Nanobody variants against a C4-type zinc ribbon domain-containing protein

Target, a C4-type zinc ribbon domain-containing protein: MDPILEILIALGDIDAMIRDAESPEYKELGLTEDEDPIEKLKKLREECASKLPPNILKRYEKLKKKYGRGIAPVVGGICTNCFIHLPTSLVTRPDKNKKLETCPNCGIYVYWTK

Starting nanobody, numbered sequentially along the chain: ELQLVESGGGLVQAGGSLTVSCAASGFTSGTTNMGWSRQAPGKERELVAAISYGGIIYYADTVKGRFTISRDNAKNTLYLQMNSLKPEDTAMYYCAAHTRALIGGRIVDKVYWGQGTQVTVSG

Co-folded model of the target and the binder:
Amino acid sequence: MDPILEILIALGDIDAMIRDAESPEYKELGLTEDEDPIEKLKKLREECASKLPPNILKRYEKLKKKYGRGIAPVVGGICTNCFIHLPTSLVTRPDKNKKLETCPNCGIYVYWTK
Amino acid sequence: ELQLVESGGGLVQAGGSLTVSCAASGFTSGTTNMGWSRQAPGKERELVAAISYGGIIYYADTVKGRFTISRDNAKNTLYLQMNSLKPEDTAMYYCAAHTRALIGGRIVDKVYWGQGTQVTVSG
Repeated sequence: MDPILEILIALGDIDAMIRDAESPEYKELGLTEDEDPIEKLKKLREECASKLPPNILKRYEKLKKKYGRGIAPVVGGICTNCFIHLPTSLVTRPDKNKKLETCPNCGIYVYWTK
Repeated sequence: ELQLVESGGGLVQAGGSLTVSCAASGFTSGTTNMGWSRQAPGKERELVAAISYGGIIYYADTVKGRFTISRDNAKNTLYLQMNSLKPEDTAMYYCAAHTRALIGGRIVDKVYWGQGTQVTVSG
């Protein structure tokens, strides 16, 4: 897997966990004094984001602002951001996850799941 | 398993309004992003509107200002309110969802589709 893609997937996972932790259900739990889980996630996010080239991070942030996410998995040949079936030529490529890729329809960063 | 069932399609005159609904059942954990796509005869399916788990909304340029996506989390229902309808809006409208959940210590991603609801705009 491309090293930059690995970092983007991790950043996407951290952002999803932050959004989960900020849900009304989590806000009602009453967090402990030991460490706020959201603050721990935000610190991890800062560390993760610092590993990205600035232009890639900037594009990720722009996509996240537009769609609510900066990276999305491809599931069963479907881009999970725009729900379009990707062309067979892309779905059947042997070099999946070996380079940084974007959806040809919506432009989000993508990674392939098995 | 999550199931999606669209309803509210039908025949409407140009300039009219229609709301389509997507009922989600099968209770989900984790995060869910949802959207509406449409497919007109002889055309490719296109994204119309989407709403992220965090409430960020996207509209295609062709529907911006006329269509409104909303979600009622208490009812697990996604809505698309369509105003100022044009014959070009005639299509099968599909609800889609992407769920992300932790199952057995692993992240599992799934995509779900409804069967579609027909919207026909007569001019």

All structures and outcomes here were predicted by computation, and none has been tested experimentally.

1. The first variant combined Y53R and Y58N in the binder's CDR2. Tyr53 had rested against target Arg19 and hydrogen-bonded to Asp20, while Tyr58 lay against target Tyr67. Computed against the starting design, the pair was flat for binding, so the start remained the current lead. Arg53 formed a salt bridge with target Asp20, and Asn58 still touched Tyr67. Either both edits mattered little, or a gain from one offset a loss from the other.

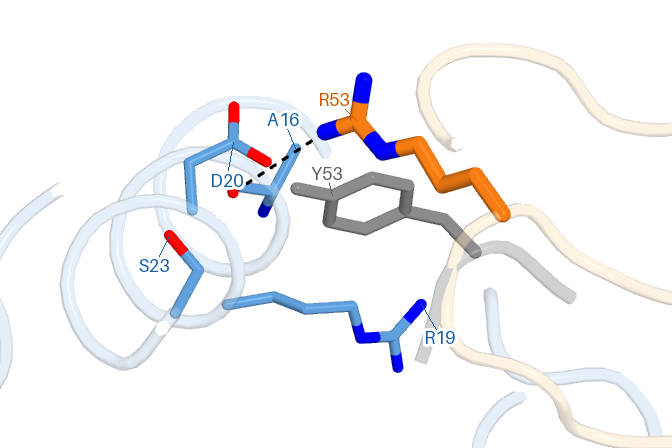
Y53R beside target Ala16, Arg19, Asp20 and Ser23, with the old side chain in gray, the new one in orange and target residues in blue. Here and below, any dashes link polar atoms that lie close in one sampled model; the text follows the consensus of the predictions, so the two can differ.

2. G30H and N33L changed CDR1, where Gly30 had grazed target Asp20 and Asn33 had leaned on target Arg69. For this variant, binding was expected to be weaker than the current lead's, and it was set aside. No reliable pose emerged. Added bulk at position 30 or lost polarity at 33 might have been responsible, but the two could not be separated.

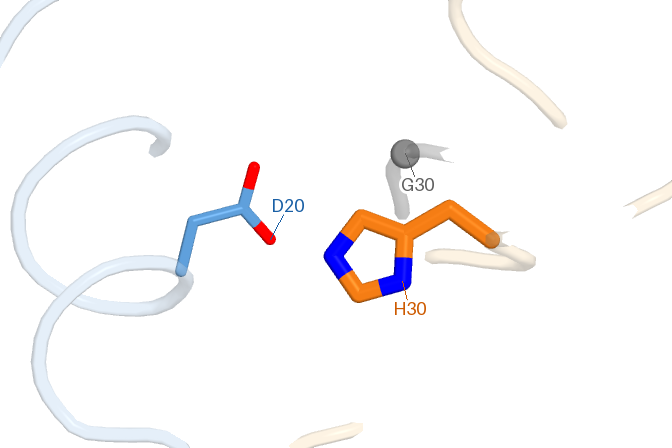
G30H near target Asp20, with the variant laid onto the earlier design's pose.

3. T32E and N33K also changed CDR1. Thr32 had made no lasting contact with the target, and Asn33 had leaned on target Arg69. The prediction: a far better binder, which became the current lead. Glu32 formed a salt bridge with target Arg19. Lys33 hydrogen-bonded to the target's Tyr67 backbone and to Asn81, and lay against Asn81 and Phe83. A long side chain with a hydrogen-bond donor at its tip seemed to suit this site despite the like charge of target Arg69 nearby, although the gain belonged to the edits jointly.

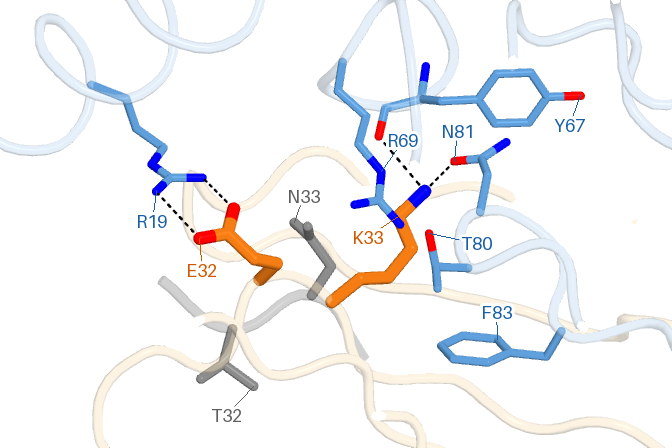
N33K and T32E among target Arg19, Tyr67, Arg69, Asn81 and Phe83.

4. E32D shortened the binder residue paired with target Arg19, and D109N removed the charge from CDR3's Asp109, which had sat against target Pro73. Relative to the current lead, the computed effect was strongly negative for binding, and neither edit was kept. The variant could not be placed on the target with confidence. Aspartate may have been too short to reach Arg19 well, or the charge at binder position 109 may have mattered.

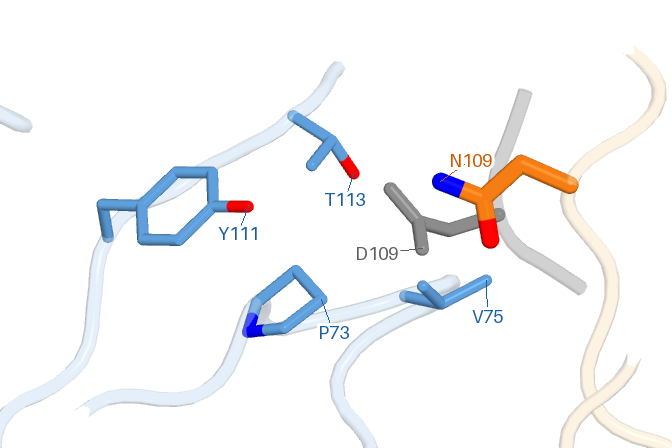
D109N near target Pro73, Val75, Tyr111 and Thr113, with the variant superimposed on the earlier design's pose.

5. I56L altered a CDR2 residue that had nestled against target Tyr67 and Gly68. For the I56L variant, expected binding was weaker than the current lead's, so Ile56 stayed. Leucine still met Tyr67 but no longer met Gly68. The two side chains are equal in size and similarly hydrophobic, which suggested that isoleucine's branch near the backbone fitted this surface more closely.

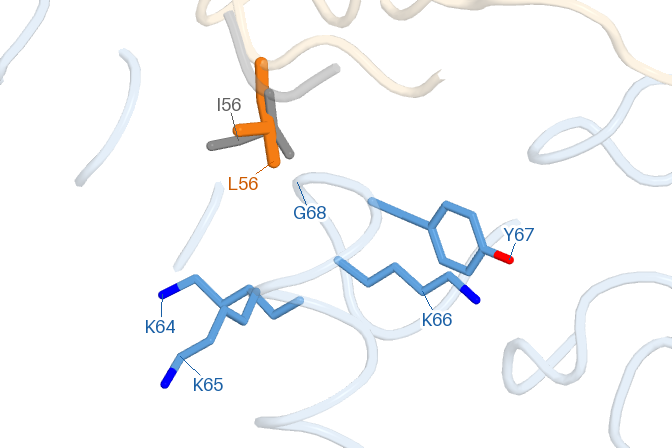
I56L alongside target Lys64, Lys65, Lys66, Tyr67 and Gly68.

6. K33R replaced the CDR1 lysine that had hydrogen-bonded to the target's Tyr67 backbone and Asn81 and touched Phe83. The modelled result: a better binder, and the new current lead. Arg33 kept those interactions, added a hydrogen bond to the Asn81 backbone and lay against target Arg69 despite their shared charge. Binder Ser52 also gained a hydrogen bond to the Tyr67 backbone. Since the charge was unchanged, the advantage probably came from arginine's flat guanidinium group, which can both stack and donate hydrogen bonds over a wider span.

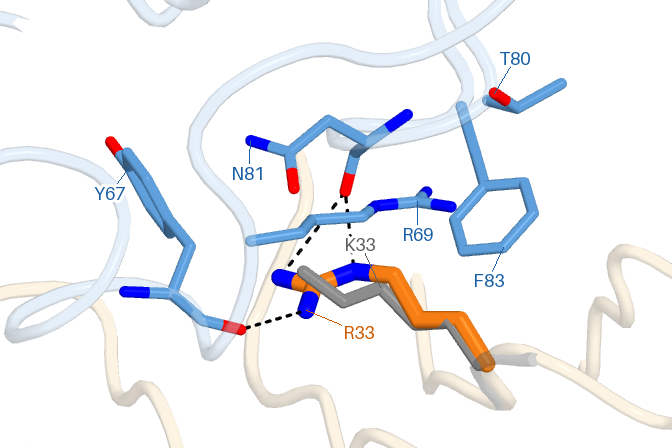
K33R among target Tyr67, Arg69, Thr80, Asn81 and Phe83.

7. E32D and G35P were made together in CDR1. Glu32 had paired with target Arg19, and Gly35 had only brushed target Phe83. Computed against the current lead, the combination was strongly negative for binding and was dropped. There was no dependable pose to inspect. E32D had now appeared in two large losses, but never alone, and proline could itself have distorted the strand by restricting the backbone and removing an amide hydrogen.

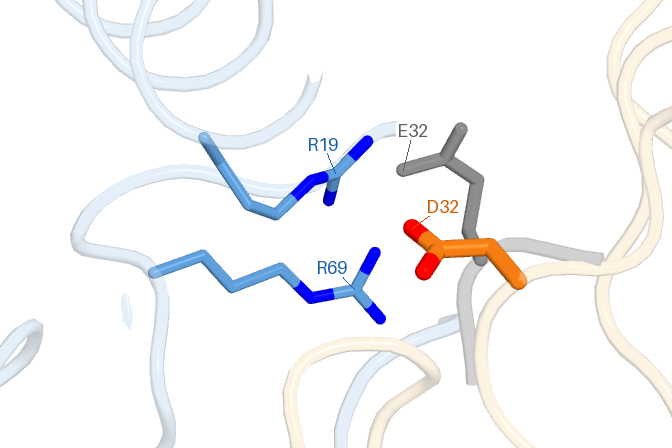
E32D near target Arg19 and Arg69, with the variant laid onto the earlier design's pose.

8. Y53F removed the hydroxyl from CDR2's Tyr53, which in the current lead rested against target Arg19. Binding for this variant was expected to be on par with the current lead's, and the edit was not carried forward. Phe53 touched target Arg19, Asp20 and Ser23. The hydroxyl apparently contributed little in this setting, and the ring's wider contact brought no clear benefit.

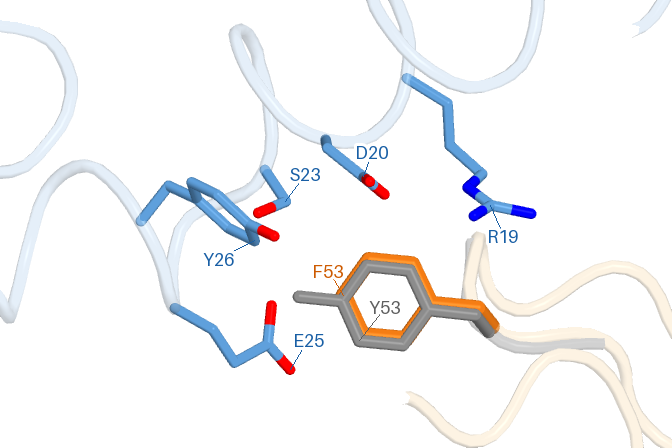
Y53F beside target Arg19, Asp20, Ser23, Glu25 and Tyr26.

9. Y58G removed the CDR2 side chain that had lain across target Lys66 and Tyr67. The prediction: a far worse binder, so Tyr58 was retained. Gly58 made no persistent contact and the nanobody shifted, with binder Arg33 losing its packing against target Arg69 and binder Val111 parting from target Phe83. The side chain at 58 therefore seemed to brace the wider interface. Asparagine had preserved contact with Tyr67 in the first variant, so a ring may not have been strictly necessary.

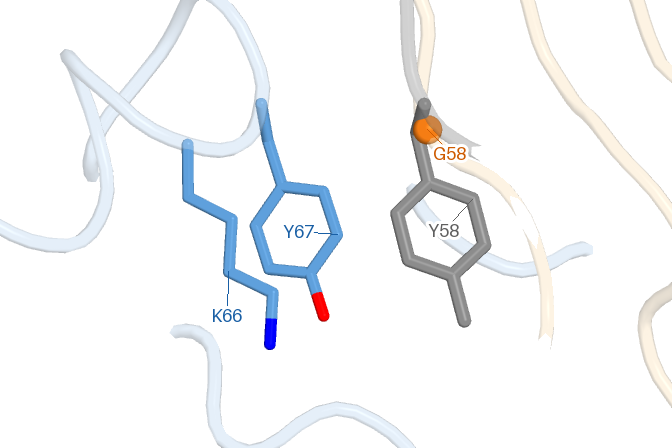
Y58G next to target Lys66 and Tyr67.

10. R100A and R106E replaced two CDR3 arginines. Arg100 had formed a salt bridge with target Asp13 and a hydrogen bond to Tyr111, whereas Arg106 had sat near the like charge of target Lys114. Compared with the current lead, the computed effect was strongly negative for binding, and both edits were discarded. The binding pose became uncertain. Losing Arg100's polar interactions was the likelier cause, since glutamate at 106 should in principle suit a nearby lysine, but neither edit was tested alone.

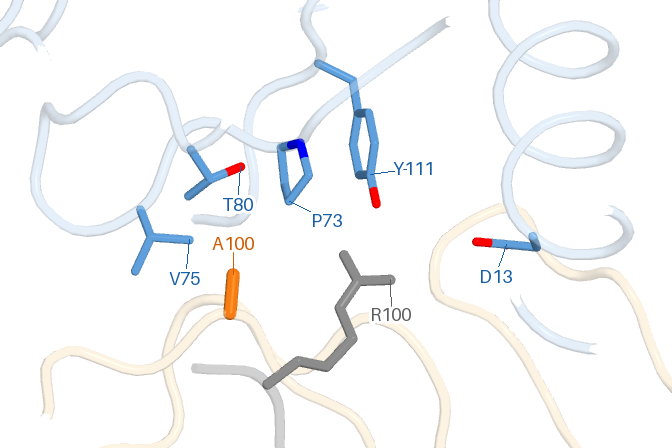
R100A with target Asp13, Pro73, Val75, Thr80 and Tyr111.

11. Y53K in CDR2 was paired with D109I in CDR3. Tyr53 had contacted target Arg19, and Asp109 target Pro73. For this variant, binding was expected to be far weaker than the current lead's, and it was not kept. Lys53 made a salt bridge with target Asp20 while lying against the like-charged Arg19, and Ile109 touched target Pro73 and Val75. Elsewhere, binder Arg33 lost its packing against target Arg69, Arg100 its hydrogen bond to target Tyr111, and Val111 its contact with target Val75. These losses plausibly outweighed the local gains.

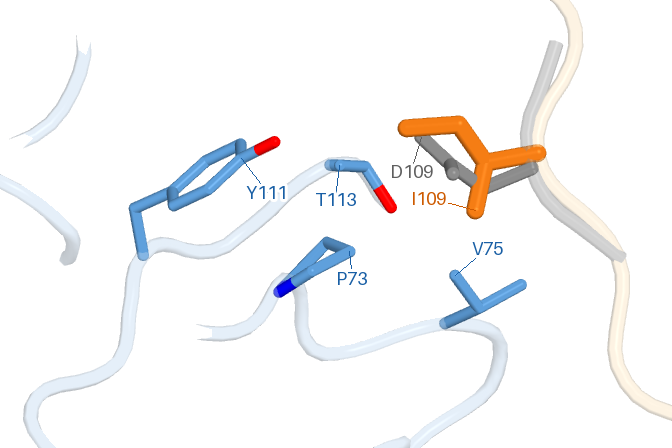
D109I beside target Pro73, Val75, Tyr111 and Thr113.

12. D109V changed only the CDR3 aspartate that sat against target Pro73. The modelled result: a far worse binder, leaving the current lead in place. No trustworthy pose was obtained, and aspartate's modest contact did not explain so large an effect. It may have helped to hold CDR3 in shape, as a branched hydrophobic residue could not. The result also cast suspicion on D109N and D109I in the earlier pairs.

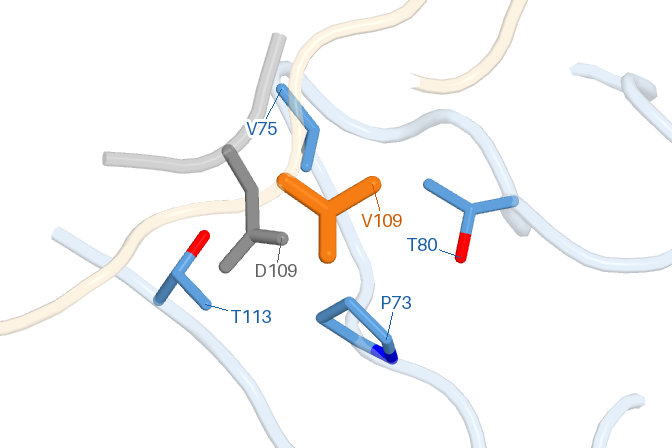
D109V near target Pro73, Val75, Thr80 and Thr113, with the variant superimposed on the earlier design's pose.

13. Y53R, this time alone, replaced the CDR2 ring that rested against target Arg19. Computed against the current lead, it was positive for binding and was carried forward. Arg53 stayed in contact with Arg19, despite the like charge, and formed a salt bridge with target Asp20. That pairing, unavailable to tyrosine or phenylalanine, probably supplied the gain. The same bridge had appeared with Y53R and Y53K earlier, where the accompanying edits may have masked its benefit, although the first variant also had a different CDR1.

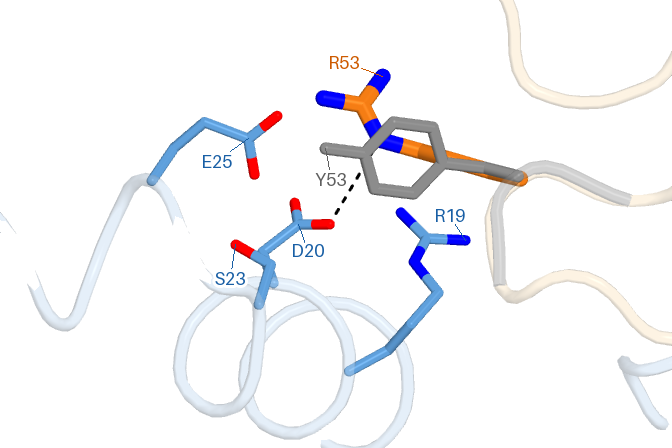
Y53R beside target Arg19, Asp20, Ser23 and Glu25.

14. M34E put a charge in place of CDR1's Met34, which had made only glancing contact with target Phe83. For the M34E variant, expected binding was about equal to the current lead's, and methionine stayed. Glu34 had no consistent contact with the target, suggesting that this side chain contributed little to the interface, unlike its neighbor Arg33.

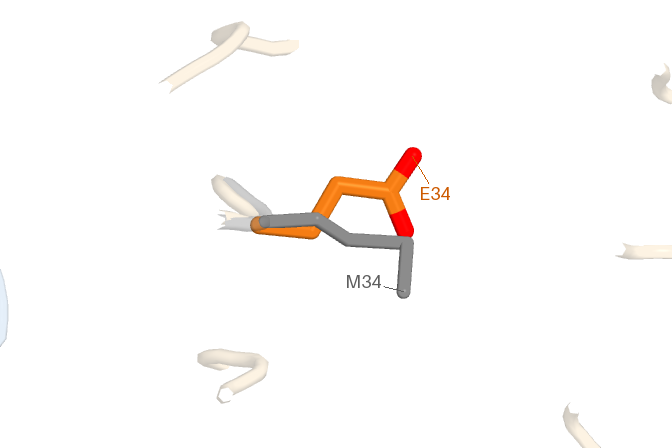
M34E, with no target residue close enough to be drawn.

15. K110S shortened and neutralized a CDR3 residue that had just grazed target Val75. The prediction: no real change in binding, so the current lead stood. Ser110 brushed Val75 just as lightly. Neither lysine's length nor its charge appeared to matter much here.

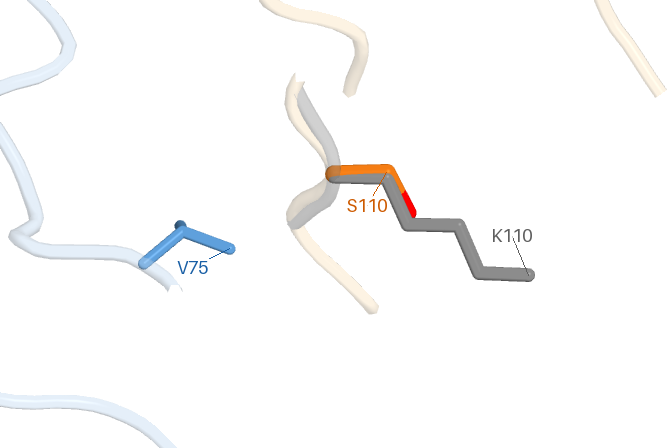
K110S near target Val75.

16. R100E and D109S both changed CDR3. Arg100 had bonded to target Asp13 and Tyr111, and Asp109 had sat against target Pro73. Against the current lead, the computed effect was strongly negative for binding, and the variant was rejected. The nanobody moved on the target, leaving Glu100 in faint contact with Pro73, and Ser109 with Pro73 and Val75. Reversing the charge at 100 removed the salt bridge and may have repelled Asp13, but replacing Asp109 could also have been costly.

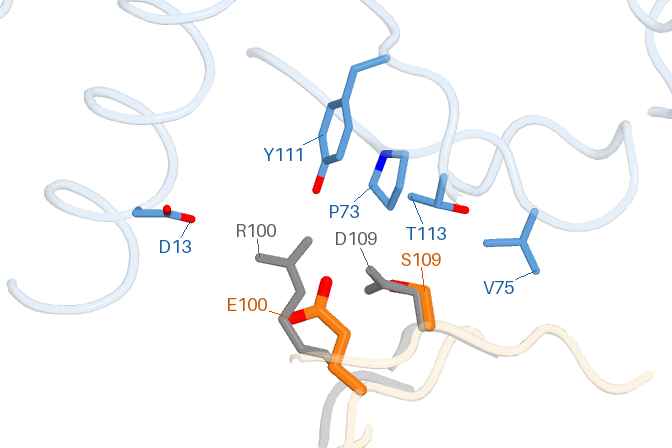
D109S and R100E with target Asp13, Pro73, Val75, Tyr111 and Thr113.

The best design overall was variant 13, which differed from the start by T32E, N33R and Y53R. It was predicted to bind far better than the starting nanobody, with a confidently modelled interface.

Its sequence: ELQLVESGGGLVQAGGSLTVSCAASGFTSGTERMGWSRQAPGKERELVAAISRGGIIYYADTVKGRFTISRDNAKNTLYLQMNSLKPEDTAMYYCAAHTRALIGGRIVDKVYWGQGTQVTVSG

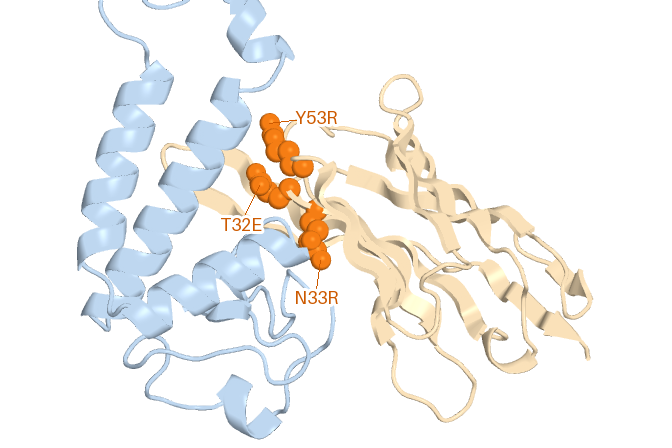
The whole final complex, with the target in pale blue, the binder in pale orange and the side chains that differ from the start as orange spheres.

Against this target, the predictions favored charges that complemented its helical residues Asp13, Arg19 and Asp20, supplied respectively by binder Arg100, Glu32 and Arg53. Of these, only Arg53 was supported by a single-edit variant. At binder position 33 they favored a long hydrogen-bond donor, arginine over lysine, able to reach the backbone of target Tyr67 and Asn81. A nearby like charge was tolerated at both 33 and 53, where the side chain also had good polar partners.

The predictions also favored close packing on target Lys66, Tyr67 and Gly68, with isoleucine over leucine at binder position 56 and tyrosine over glycine at 58. Binder Ala96, His98, Val111 and Trp113 gathered around target Phe83, His98 hydrogen-bonded to target Arg69, and framework Leu47 met target Cys82, although none of these positions was varied. Binder positions 34 and 110 tolerated the edits tried. The clearest things to avoid were stripping the side chain from position 58 and replacing Asp109, particularly with a branched hydrophobic residue. On the less direct evidence of paired edits, the predictions also argued against shortening Glu32, placing proline at 35, and removing or reversing the charge of Arg100.